# Substitutions in a nanobody designed against a sturgeon interleukin

The starting design is a 113-residue nanobody modelled against helices of an interleukin from Acipenser oxyrinchus oxyrinchus. All structures and effects on binding are computational predictions, and none has been measured.

Target sequence: MSTDIKQLLQCRNPENLEDYYTPEYEPMCEATALRCFSLELDTWLQNYKGENRNQAENHVECFLDTAGYVAEEAQNQSCNKTCEEYDTKKSQQFLHALENFIQESISNK

Starting nanobody: DVQLQASGGGSVQAGGSLRLSCVASQNLSSSTMMGWYRQVPGSQRERVALIDDTRIEYAGSVEGRFTISRDNAKNSIYLQMNNLKPEDSAVYYCRALYRGLYWGQGTQVTVSS

Predicted starting complex, target first:
């Protein structure tokens, strides 16, 4: 997961002006946050206009494979937030926040 | 791993309808995010519809014409495509946004004018 995000940060996407919901780390909402990140990252790929789209797609799909599975397995967490309750960020800040989220998730285990 | 297989494609004249089906190899949670995508050879795959337990979303190009639905008892999602246009011609794929699916072969939809 983290390695894939580091690679995505190297992918230039200058025409992506969309806002992406960007969850903050909360232990009780980890699964909800990963679902939100997964949806927003798939949308980020749909809006990708830069070079090396196949490389970006591979890293997004690798991330989704892991994160979506974790989110599905943790459905019984006591989190009542929806994705729309989180602040938004632009493409690069969104990816940086996702990288930090993954690092924080690893550190708290 | 879960495998998803799209079917139900075919040839139809413009203005016609088709219904695509996607069946999973094992039970999926209703909270699993699932989508329909399409690809014309030489172009990037486009997400046309998404469903989970709280929302349904459509690409603007198909909104009002396509309807995604889910039958958890059959481990299936569907795409009802109405008022089809030649630009809807593509290979259609389904996937879950988790547990990486290779895209498989998909199902061909061909709309003639």
């Amino acid at each position: 997961m983290s390695t894939d995000i580091k690679q995505l940060l190297q992918c230039r996407n200058p025409e992506n002006l969309e806002d992406y919901y960007t969850p903050e780390y909360e232990p009780m909402c980890e699964a909800t946050a990963l679902r939100c990140f997964s949806l927003e990252l798939d949308t980020w790929l749909q809006n990708y206009k830069g070079e090396n789209r196949n490389q970006a797609e591979n890293h997004v799909e690798c991330f989704l494979d892991t994160a979506g599975y974790v989110a599905e397995e943790a459905q019984n967490q006591s989190c009542n937030k929806t994705c729309e309750e989180y602040d938004t960020k632009k493409s690069q800040q969104f990816l940086h926040a996702l990288e930090n989220f993954i690092q924080e998730s690893i550190s708290n285990k | 791993d879960v495998q998803l297989q799209a079917s139900g494609g075919g040839s139809v004249q413009a203005g016609g309808s088709l219904r695509l089906s996607c069946v999973a190899s094992q039970n999926l949670s209703s909270s699993t995010m699932m989508g329909w995508y399409r690809q014309v050879p030489g172009s990037q795959r486009e997400r046309v519809a998404l469903i989970d337990d709280t929302r349904i979303e459509y690409a603007g190009s198909v909104e009002g014409r396509f309807t995604i639905s889910r039958d958890n008892a059959k481990n299936s999602i569907y795409l009802q495509m109405n008022n089809l246009k030649p630009e809807d011609s593509a290979v259609y794929y389904c996937r879950a946004l988790y547990r990486g699916l290779y895209w498989g072969q998909g199902t061909q939809v061909t709309v003639s004018s």

Numbering is sequential along each chain. Binder Met33 (CDR1) and Leu50 (CDR2) rest on target Leu39. In the framework, Tyr37 hydrogen-bonds to target Asp42, while Arg45 and Arg47 form salt bridges with target Glu57 and Asp42, respectively. In CDR3, Arg95 pairs with target Glu61, and residues 97 to 99 lie against target Asp42, Gly68, Tyr69 and Glu72.

Each trial alters the binder and is compared with the template, the best design up to that point.

## 1. R55N, L97D and G100H

Mutant R55N/L97D/G100H has greatly diminished predicted binding, with no reliable pose. In the template, Arg55 (CDR2) and Gly100 (CDR3) only graze the target, while Leu97 lies against target Asp42. An aspartate there could be repelled, although the substitutions cannot be separated.

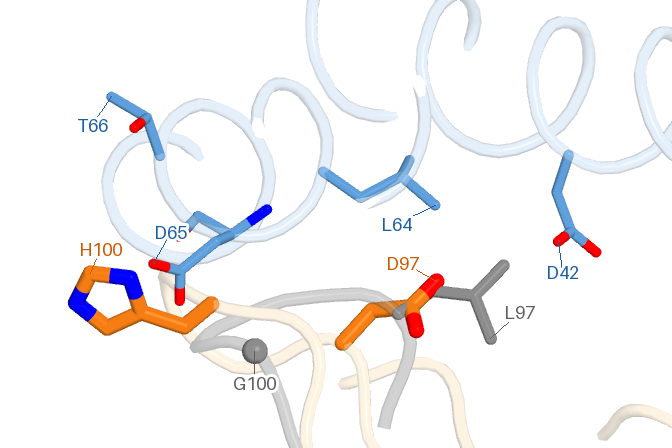
G100H and L97D overlaid on the template pose, with old side chains gray, new ones orange, and target Asp42, Leu64 and Asp65 blue. Each close-up shows one of several predicted models, with close polar atoms joined by dashes; the text follows the consensus of the predictions, so the two can differ.

## 2. S31G, Y98R and L101F

In the presence of S31G, Y98R and L101F, predicted binding appears greatly diminished, and the pose is uncertain. Ser31 (CDR1) only brushed target Arg35, and Leu101 (CDR3) had no stable partner. Losing the Tyr98 ring against target Gly68 and Glu72 is one possible cause.

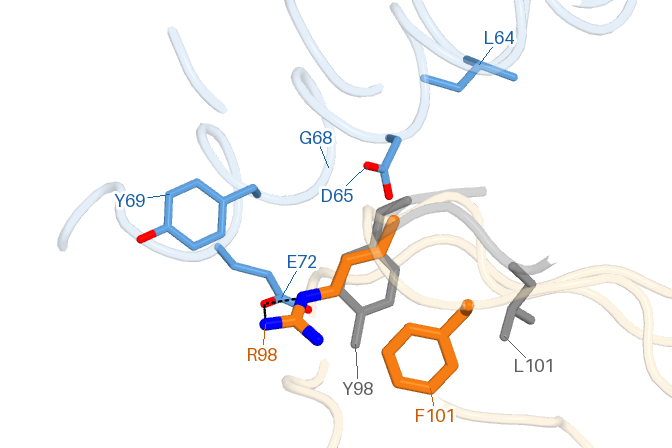
Y98R and L101F with target Asp65, Gly68 and Glu72.

## 3. D52W, T54E and L97I

Judged against the template, the D52W/T54E/L97I variant's predicted hold is looser, and it cannot be placed reliably. Asp52 and Thr54 (CDR2) had no persistent contacts. Isoleucine, branching nearer the backbone, may fit worse than Leu97 against target Asp42, but is not tested alone.

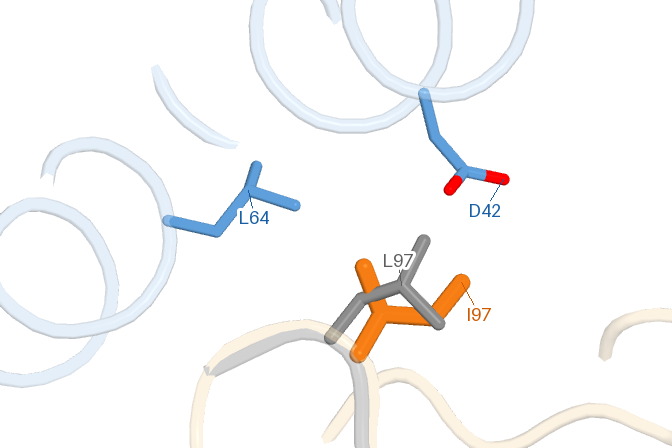
L97I with target Asp42 and Leu64.

## 4. R55Q

Once R55Q is introduced, the nanobody is predicted to become a much weaker binder, without a dependable pose. Arg55 only skims target Leu39 and Cys83, so contacts explain little. Its positive charge may help on this acidic target.

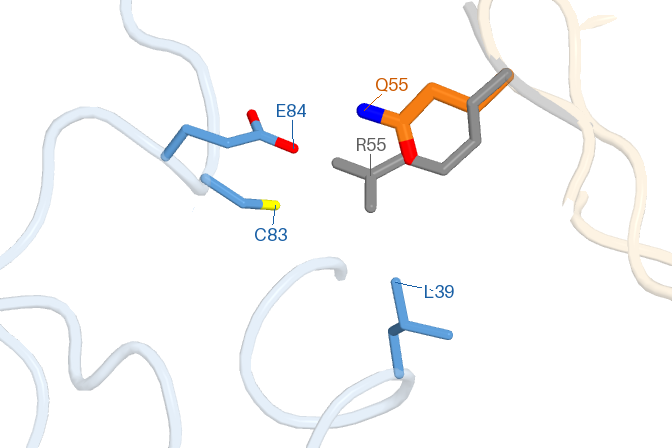
R55Q overlaid on the template pose, with target Leu39, Cys83 and Glu84.

## 5. Y98E

Mutant Y98E has enhanced predicted binding and becomes the template. Tyr98 lay against target Gly68 and Glu72; glutamate keeps the Gly68 contact and forms a salt bridge with target Arg35. Binder Arg99 now pairs with target Glu72, and Leu97 and Leu101 reach target Leu39 and Cys62, respectively. Better charge pairing plausibly contributes.

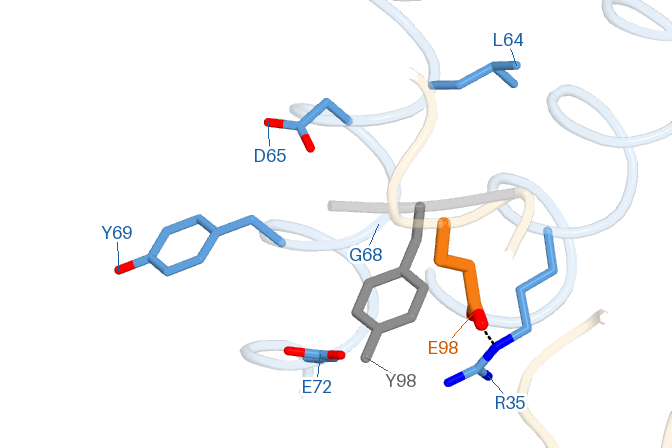
Y98E with target Arg35, Gly68 and Glu72.

## 6. D52W, T54E and E98Y

In the presence of D52W, T54E and E98Y, predicted binding appears enhanced, and all are carried forward. Where Asp52 had no stable partner, tryptophan covers target Arg35, Cys36, Leu39 and Cys83. Position 54 stays free, and the restored Tyr98 gives up the Arg35 salt bridge.

Binder Arg55 now pairs with target Glu84, and Leu97 leaves target Leu39 and Asp42 for Leu64. Burial of the large indole ring is a likely benefit, though not isolated. The same CDR2 pair fared worse in trial 3, which casts suspicion on Ile97.

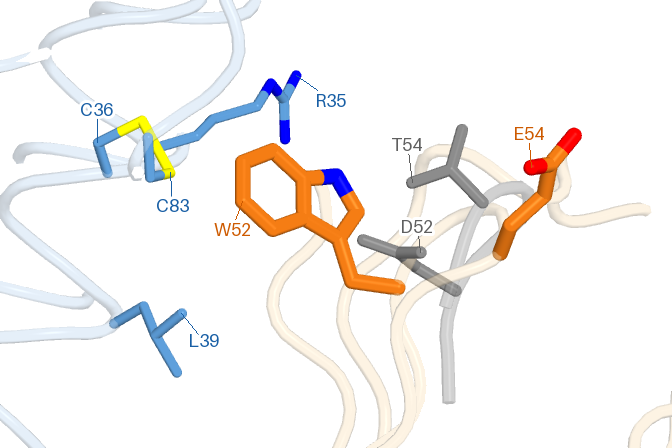
D52W and T54E with target Arg35, Cys36, Leu39 and Cys83.

## 7. R55E

Judged against the template, the R55E variant's predicted hold is far looser, with no trustworthy pose. Arg55 lay on target Leu39 and paired with Glu84. Glutamate would replace that attraction with repulsion, and the earlier loss with neutral glutamine also suggests that positive charge matters.

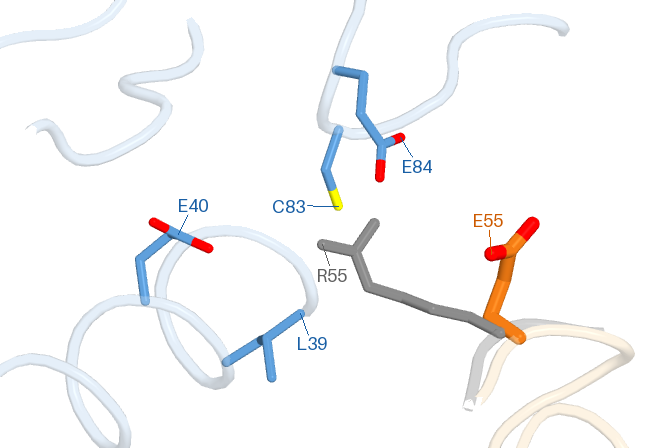
R55E overlaid on the template pose, with target Leu39, Glu40 and Glu84.

## 8. L28F, E54T and E57T

Once L28F, E54T and E57T are introduced, the nanobody is predicted to be neither a tighter nor a weaker binder, so the template stands. Positions 28 (CDR1) and 54 lack stable contacts either way, and binder Glu57 (CDR2) loses only a glancing touch on target Leu39. These sites seem peripheral.

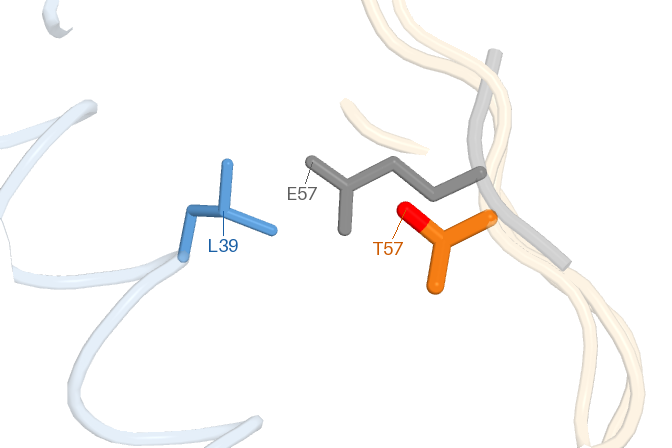
Binder substitution E57T with target Leu39.

## 9. G100K

Mutant G100K has diminished predicted binding. Gly100 grazed target Asp65, Gly68 and Tyr69; lysine only grazes Asp65 and forms no salt bridge. Binder Leu101 also loses its packing against Asp65. The loop may need glycine's small size or flexibility.

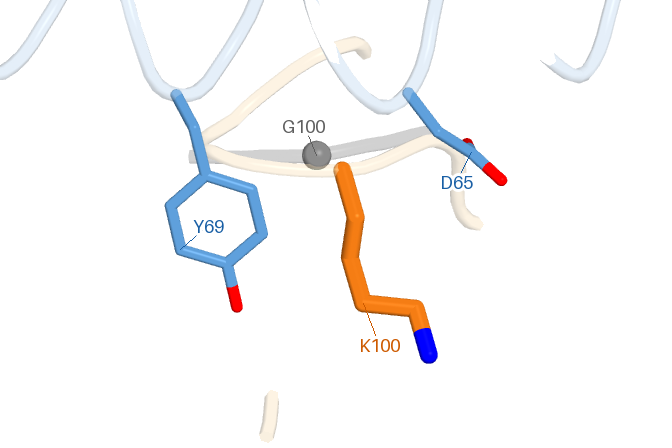
G100K with target Asp65 and Tyr69.

## 10. L50F, R95K and Y98D

In the presence of L50F, R95K and Y98D, predicted binding appears diminished. Phe50 still rests on target Leu39, and Lys95 keeps the salt bridge that Arg95 makes with target Asp42 in this template. Asp98 merely brushes target Gly68, without the Arg35 pairing seen for glutamate. Leu97 loses target Gly68, but contacts are gained elsewhere, leaving the cause unclear.

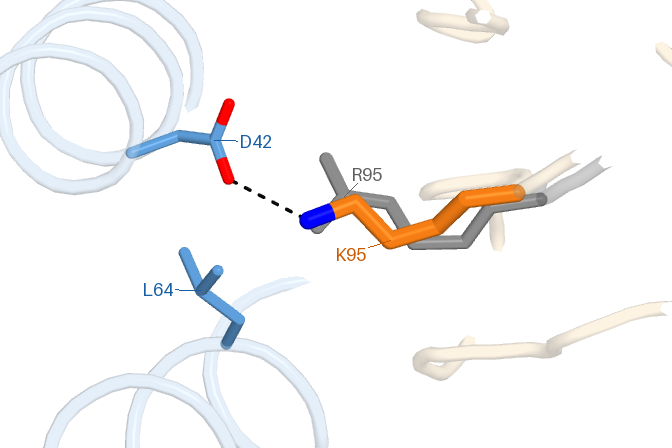
R95K with target Asp42 and Leu64.

## 11. L97K

Judged against the template, the L97K variant's predicted hold is far looser, and its position is unresolved. Leu97 sat against target Leu64 and Gly68, a nonpolar patch where burying a charge is probably costly.

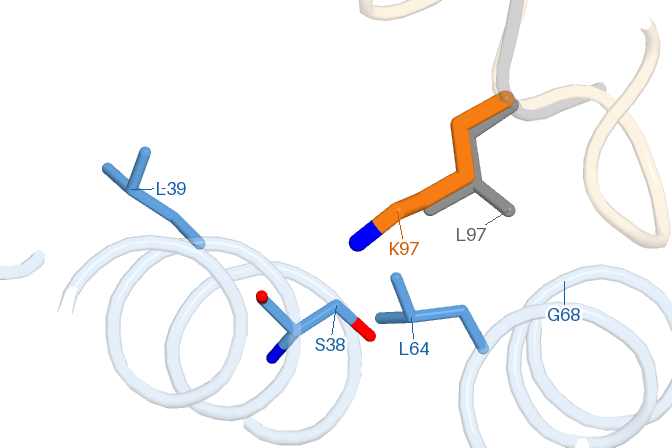
L97K overlaid on the template pose, with target Leu39, Leu64 and Gly68.

## 12. S31R, Y98F and G100N

Once S31R, Y98F and G100N are introduced, the nanobody is predicted to become a weaker binder. Arg31 brings positive charge close to target Arg35, which serine only brushed. Phe98 loses a light contact with target Glu72, and Asn100 loses those with Gly68 and Tyr69. Repulsion and the removal of glycine could both contribute.

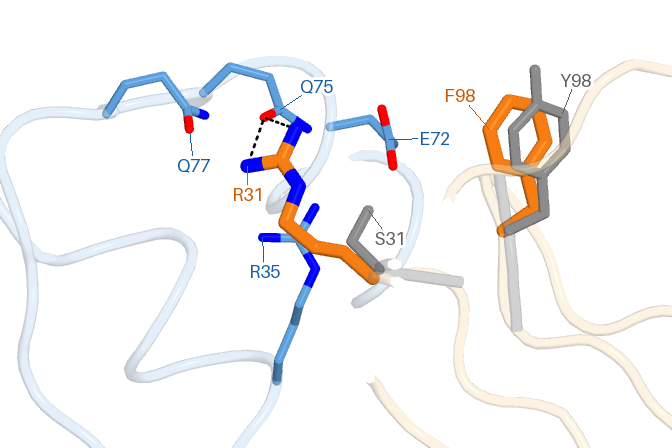
S31R and Y98F with target Arg35 and Glu72.

## 13. L50Y, L97F and R99M

Mutant L50Y/L97F/R99M has greatly diminished predicted binding. Tyr50 retains target Leu39, Met99 retains Tyr69 and Glu72, and Phe97 keeps Leu64 but loses Gly68. Binder Arg47 loses its packing on target Thr43 and Gln46 and its backbone hydrogen bond to Gln46. The bulkier rings may displace the framework.

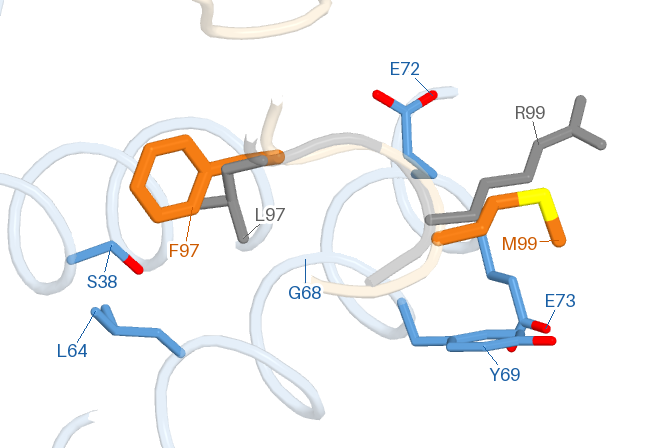
L97F and R99M with target Leu64, Gly68, Tyr69 and Glu72.

## 14. R99N

In the presence of R99N, predicted binding appears enhanced, and this variant becomes the template. Arg99 lay against target Tyr69 and Glu72, whereas asparagine keeps only Glu72. Tyr98 settles more fully onto Glu72, while Leu97 leaves target Gly68. The shorter side chain may let CDR3 sit better, but the contacts alone do not explain the gain.

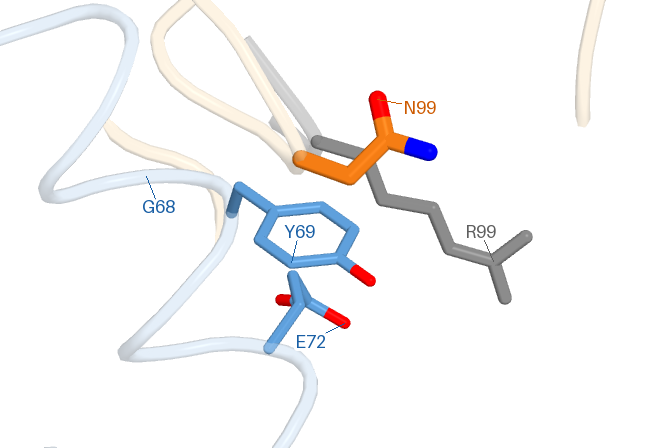
R99N with target Gly68, Tyr69 and Glu72.

## 15. Y98R

Judged against the template, the Y98R variant's predicted hold is far looser, with no credible pose. Tyr98 rested on target Glu72, which might seem to suit arginine. However, Glu98 earlier reached target Arg35, so a positive charge here may meet repulsion as well as sacrificing ring packing.

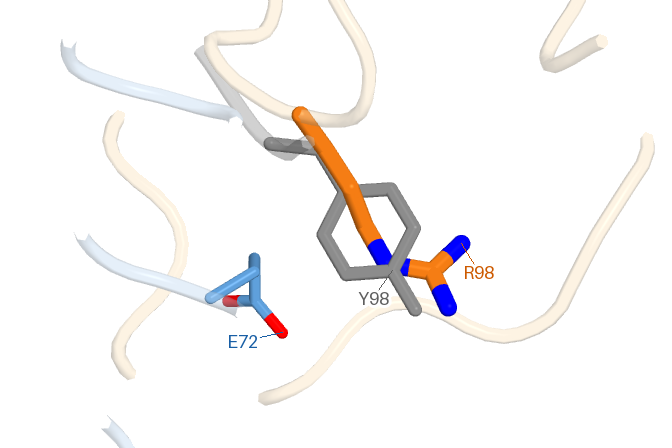
Y98R overlaid on the template pose, with target Glu72.

## 16. L101H

Once L101H is introduced, the nanobody is predicted to become a much weaker binder. Histidine keeps leucine's contacts with target Glu61 and Asp65, including the backbone hydrogen bond to Asp65, but exchanges Leu64 for Cys62. Binder Trp52 also loses target Arg35 and Cys36. The polar ring may suit Leu64 poorly and shift the whole binder.

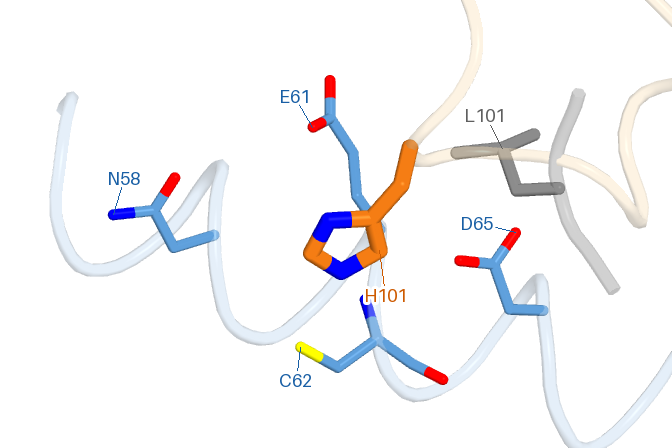
L101H, with the old binder overlaid on the new pose, beside target Glu61, Cys62 and Asp65.

## The final design and the target's preferences

The best design comes from trial 14 and differs from the start by D52W, T54E and R99N. It has a confidently modelled interface and far better predicted binding than the starting design.

Final nanobody: DVQLQASGGGSVQAGGSLRLSCVASQNLSSSTMMGWYRQVPGSQRERVALIWDERIEYAGSVEGRFTISRDNAKNSIYLQMNNLKPEDSAVYYCRALYNGLYWGQGTQVTVSS

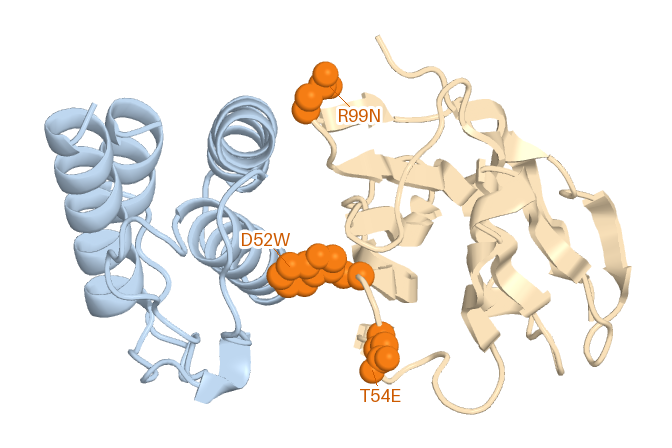
The final complex, with the target pale blue, the binder pale orange and the side chains that differ from the start as orange spheres.

The predictions favor nonpolar cover for target Leu39 and Leu64. Binder Met33, Leu50 and Trp52 surround Leu39, with the tryptophan extending to target Arg35, Cys36 and Cys83, while Leu97 and Leu101 meet Leu64. They also favor positive partners for the target's acids: Arg55 for Glu84, and Arg47 and Arg95 for Asp42. Binder Tyr37 adds a hydrogen bond to Asp42, though neither it nor Arg47 was varied.

In CDR3, the favored residues are Tyr98 and Asn99 against target Glu72, followed by Gly100. Glutamate at 98 also helps in the starting background, and binder positions 28, 54 and 57 appear tolerant.

The predictions argue against removing the positive charge at 55, placing lysine at 97 or 100, arginine at 98 or histidine at 101. Arginine at 31 and larger rings at 50 and 97 are also suspect, although these were tried only in combinations.